A minibinder for the putative hemin utilization protein HuvX/HugX

Target sequence, possibly one domain of the protein: MSADHTDPSILANLRAQLDESQDGVLETIAIEHGVTPLQVSECLPDHCRVSVPGDAFEEVMADLTTWGEITFLVHTRDLILECKGTVPAGKVARGFFNLEGHGAIGGHLRYGNCAAIHFVKRPFMKMDTCAITFFNDKGDSMFKVYVGRDDKRRMLPDQIRRFDALRDRLAAAVPQALAG

Starting binder, 75 residues: SIELGLTEEDERLIEELLKEVDKFDTFEAQYILRRNFARERAKKKGYTEEEKKALLKLLIERYGNDPSGVDHQKV

The site lay across the target's strands, where L73, I80, F124, M127 and Y146 offered nonpolar surface among the polar H75, E82, K84 and K144. Target loops added V25, M125, K126 and R153, and helical residues included Q17, E20, I29 and E32. All structures and outcomes here were computed, not measured, and may be mistaken. The starting binder, which had no reliable placement on the target, was the first incumbent, the design from which variants were made until one outranked it.

F24H ranked worse than the start. It made an aromatic residue in a binder loop more polar, but neither design could be placed with confidence, so contacts offered no explanation.

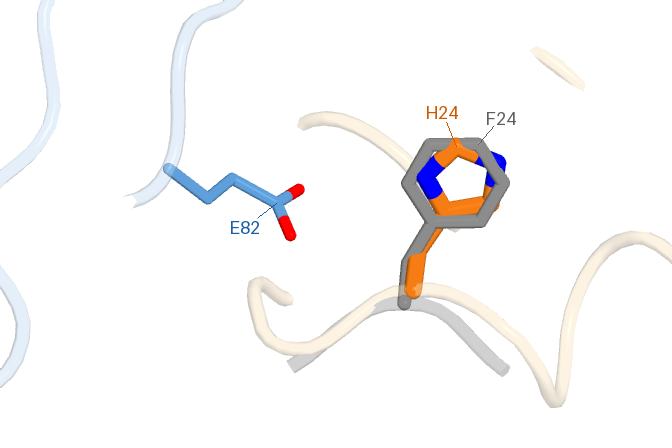
F24H near target E82, with the old side chain gray, the new one orange and the target blue. These views use one predicted model apiece and draw its polar contacts as dashes; only those that persist from model to model count as bonds in the text.

Q30I+Y63R+N65D was disfavored by the calculation. The binder gained a branched hydrophobic residue in helix 2 and charges in helix 3 and the following loop, yet still found no definite position.

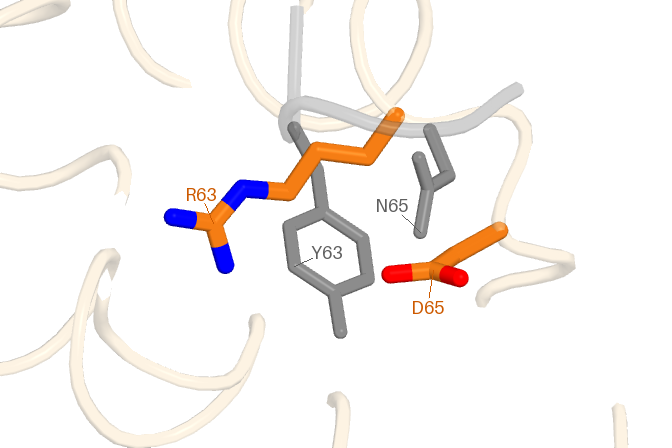
Y63R+N65D, with the old binder laid onto the new pose and no target residue close enough to draw.

F27P came out ahead in the prediction and became the incumbent. The binder now docked convincingly, with P27 against target F124, M125, T129 and Y146. Proline suits the beginning of a helix, so it may have steadied helix 2 while fitting where phenylalanine was too bulky.

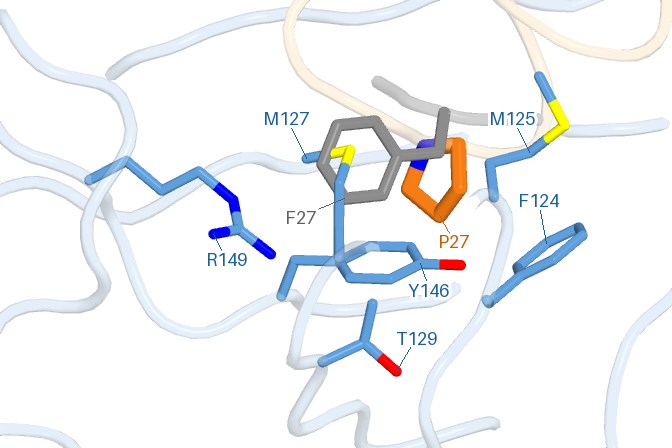
F27P among target F124, M125, M127, T129, Y146 and R149.

D22M+E28A+I60A ranked far worse, and the docking became uncertain again. In the incumbent, binder E28 had formed a salt bridge with target K144 and a hydrogen bond with Y146, neither possible for alanine. Binder I60 had rested on target M125, while D22 only grazed target R153. Losing the glutamate was a plausible cause, though it was not tested alone.

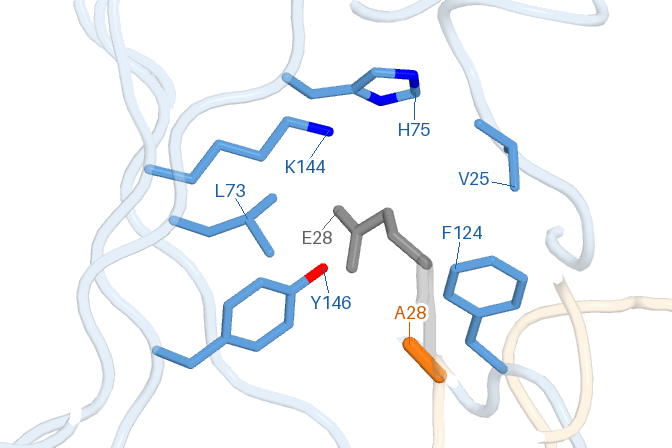
E28A, laid onto the earlier pose, with target L73, F124, K144 and Y146.

F24K+V75R ranked about level with the incumbent and was not kept. Binder K24 exchanged the ring's packing on target E82 for a backbone hydrogen bond to target R153, perhaps an even trade. Binder position 75 made no lasting contact either way.

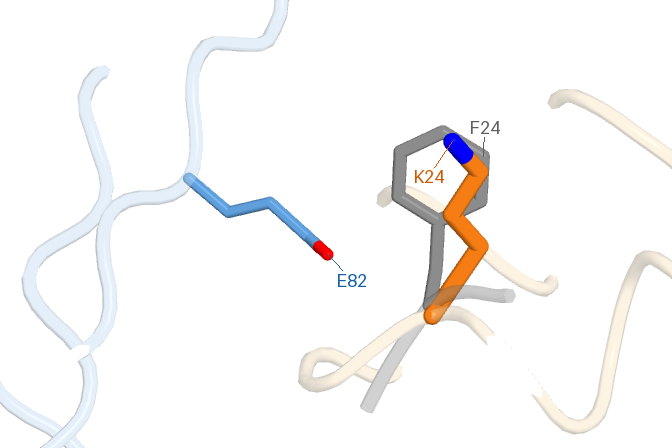
F24K beside target E82.

K23W+T26Y was strongly disfavored by the calculation and had no dependable placement. Binder K23 had lacked a steady partner, but T26 had nestled among target T71, L73, E82 and Y146, hydrogen bonding to E82 through backbone and side chain. Tyrosine was probably too large there, although the tryptophan may have contributed.

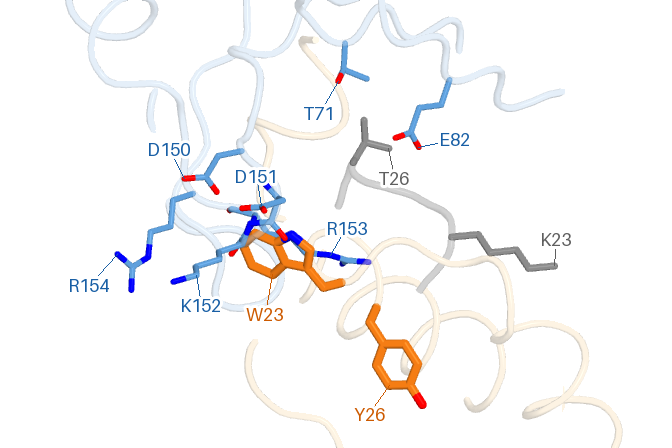
K23W+T26Y, laid onto the earlier pose, with target T71, E82 and D150 to R154.

D71H left the ranking essentially unchanged, and the incumbent stayed. Neither side chain held onto the target. Elsewhere, binder D25 gained a salt bridge with target R153 and binder P27 reached target M127, without evident benefit.

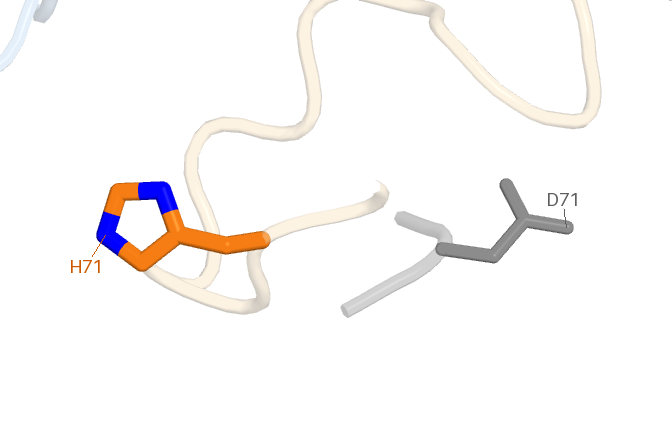
D71H, with the old binder laid onto the new pose and no target residue within drawing range.

H72Y+K74D came out about even in the prediction and was set aside. Neither binder position engaged the target steadily before or after, which may be why even a charge reversal mattered little.

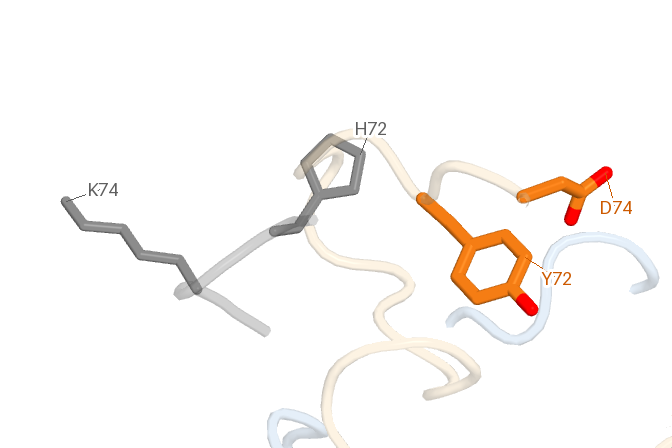
H72Y+K74D, with the old binder laid onto the new pose and no target residue near enough to show.

With R34M+K74V the modelled interface improved, and both replacements were carried forward. Binder M34 lay against target M125 as the arginine had, while V74 had no stable contact. Binder Q30, Y31 and E28 gained packing on target M125, F124 and K144, respectively. An uncharged side chain plausibly suited the greasy surface at M125 better, but the two replacements were not separated.

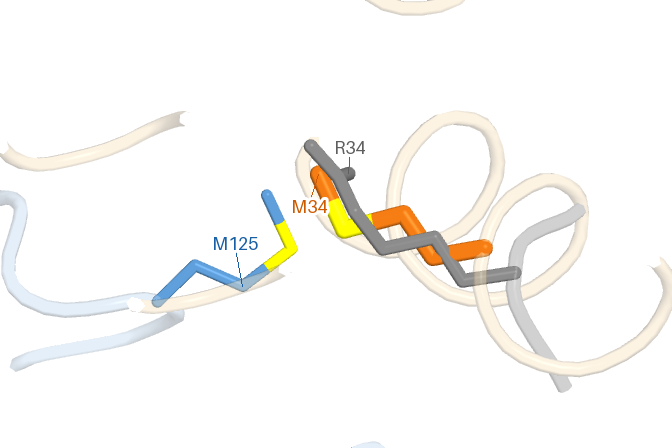
R34M against target M125.

Q30F+E61G+D71S fell far behind in the prediction, and its pose was no longer trustworthy. Binder Q30 had leaned on target M125, binder E61 had paired with target K126, and D71 had only brushed the target. Crowding by phenylalanine, the lost salt bridge or a helix loosened by glycine could each have been responsible.

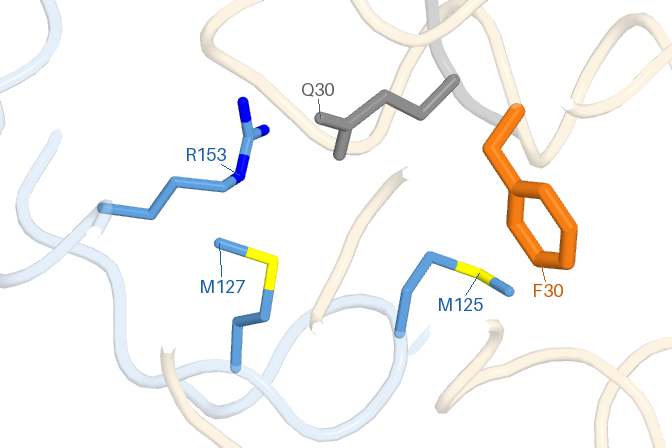
Q30F with target M125, M127 and R153.

T26S+E28D+A29M ranked much the same as the incumbent and was not adopted. In a shifted pose, binder S26 kept the hydrogen bonds to target E82 but packed less widely. Binder D28 still bonded to target K144 and Y146 and added H75, while M29 scarcely reached the target. Retaining a hydroxyl and a carboxylate apparently preserved what mattered.

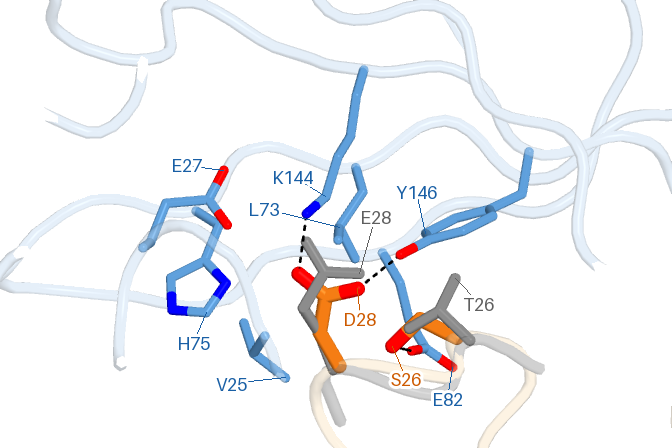
T26S+E28D with target L73, H75, E82, K144 and Y146.

A29S+N65L+Q73L was far more likely to bind, by the model, and became the incumbent. Binder S29 made a hydrogen bond to target E82 that alanine's methyl group could not. The leucines replaced polar loop residues that had lacked steady contacts: binder L65 covered target M125 and M127, and binder L73 met target D23, G24 and I29. The pose also shifted, and binder D25 paired with target K84. All three replacements added contacts, so none could take sole credit.

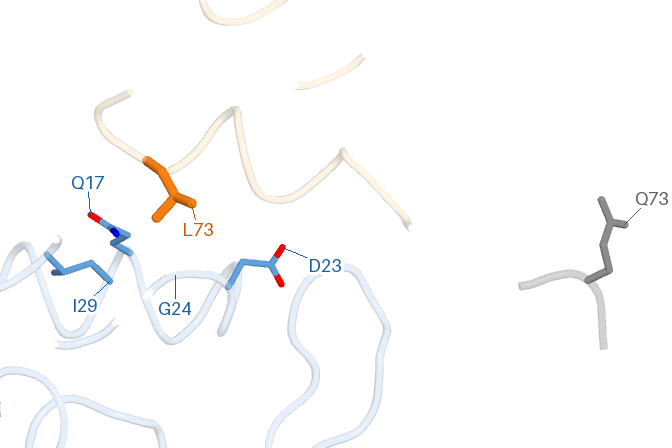
Q73L with target Q17, D23, G24 and I29, the old binder laid onto the new pose.

With M34R+I60V the modelled interface deteriorated sharply. The restored binder arginine hardly reached target M125, whereas V60 still touched it, and binder P27 lost target M127 and T129 while regaining Y146. Together with the earlier gain, this suggested a preference for methionine at binder position 34, though the smaller valine may also have cost something.

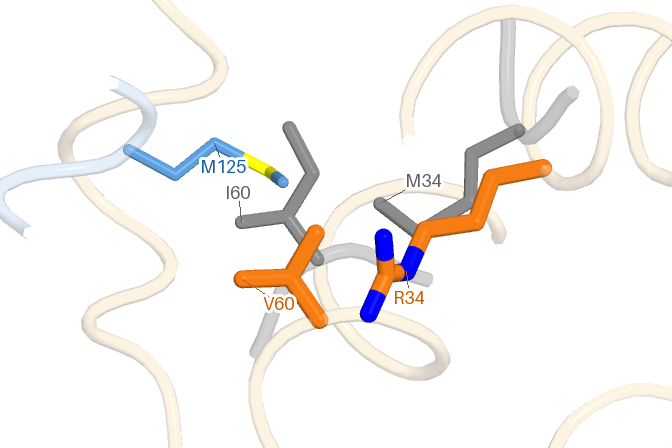
M34R+I60V around target M125.

F24Y+L65M came out behind the incumbent. Binder Y24 kept the contacts with target E82 and R153, and binder M65 those with target M125 and M127. The contacts did not explain the decline.

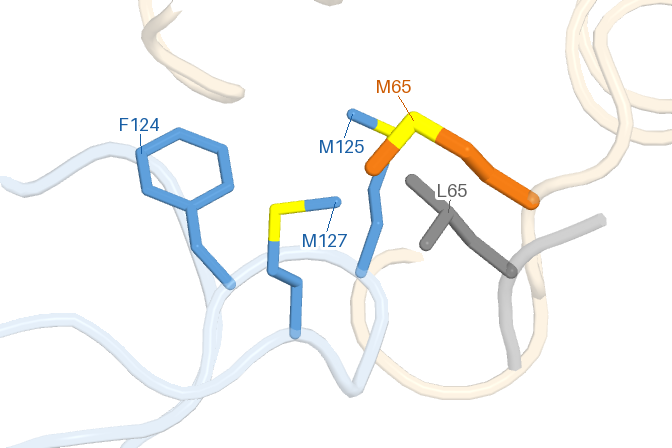
L65M with target F124, M125 and M127.

Y31F+R39K+L65F was less likely to bind, by the model. Binder F31 retained target F124 and M125 and added V25, binder F65 stayed on both target methionines, and K39 gave up only a glancing approach to target E32. The cause was unclear, but added nonpolar contact was evidently no guarantee of improvement.

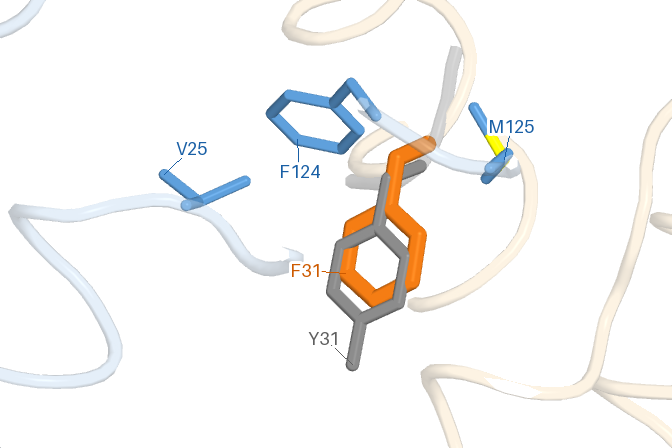
Y31F with target V25, F124 and M125.

The calculation disfavored D25Y+H72T. Binder Y25 spread over target T71, E82 and K84, removing a close approach of like charges at E82 but also the salt bridge to K84. Binder T72 still touched target E20 and S21, without the histidine's hydrogen bonds to Q17 and E20. The new packing apparently did not repay the polar losses.

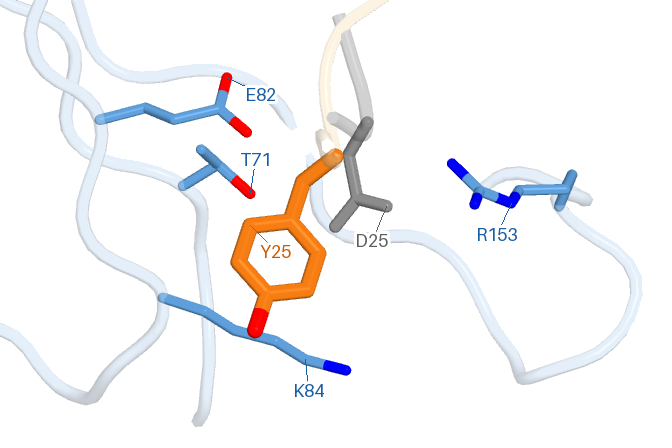
D25Y with target T71, E82, K84 and R153.

D22V+E28M+Y63Q ranked far worse. Target R153 lost its salt bridge from binder D22 and its hydrogen bond from binder Y63. Binder M28 touched only target V25, abandoning the glutamate's bonds to H75, K144 and Y146. Either broken polar network could have accounted for the fall.

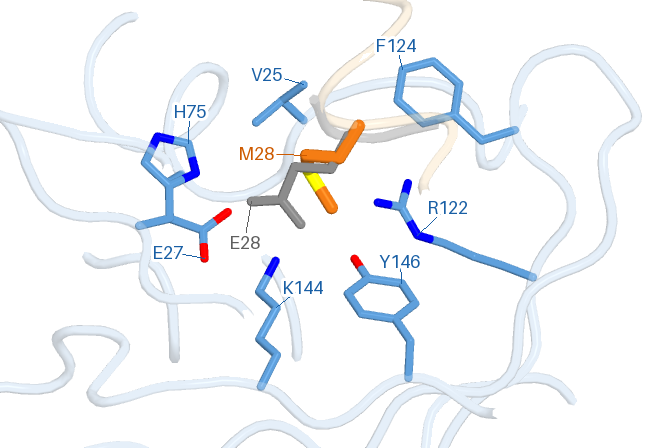
E28M with target V25, H75, K144 and Y146.

The best design overall was therefore F27P+A29S+R34M+N65L+Q73L+K74V, which ranked far better than the start and had a confidently predicted interface.

Final binder: SIELGLTEEDERLIEELLKEVDKFDTPESQYILMRNFARERAKKKGYTEEEKKALLKLLIERYGLDPSGVDHLVV

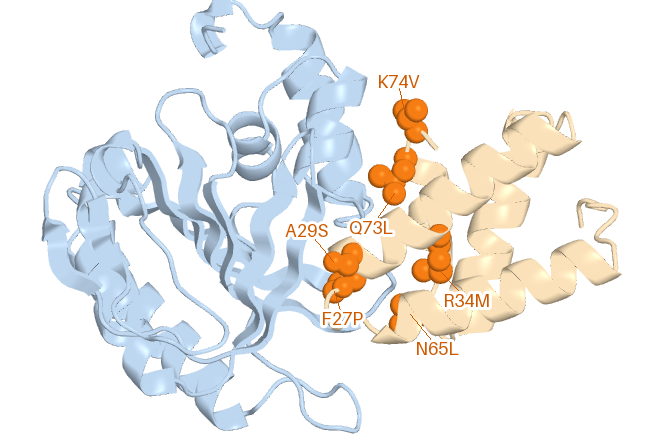
The final complex, with the target pale blue, the binder pale orange and side chains differing from the start as orange spheres.

The predictions favored a binder anchored by the beginning of helix 2 and the loop before it. Proline at binder position 27, against target F124, M127 and T129, was the only gain traced to a single replacement. Around it, the favored pattern was small hydroxyl side chains at 26 and 29 for target E82, a carboxylate at 28 for target K144, H75 and Y146, and aspartate at 25 for target K84. Binder D22 and Y63 held target R153, and binder H72 bonded to target Q17 and E20.

The predictions also favored nonpolar cover for target M125 and its neighbors, supplied by binder Y31, M34, I60 and L65, with a further leucine at binder position 73 reaching target I29. Disfavored variants carried large rings at binder positions 26 or 30, removed the acids at 22, 25, 28 or 61, restored arginine at 34, or exchanged L65 for methionine or phenylalanine. Each of those changes came with others, so they stood as likely things to avoid, not as isolated causes.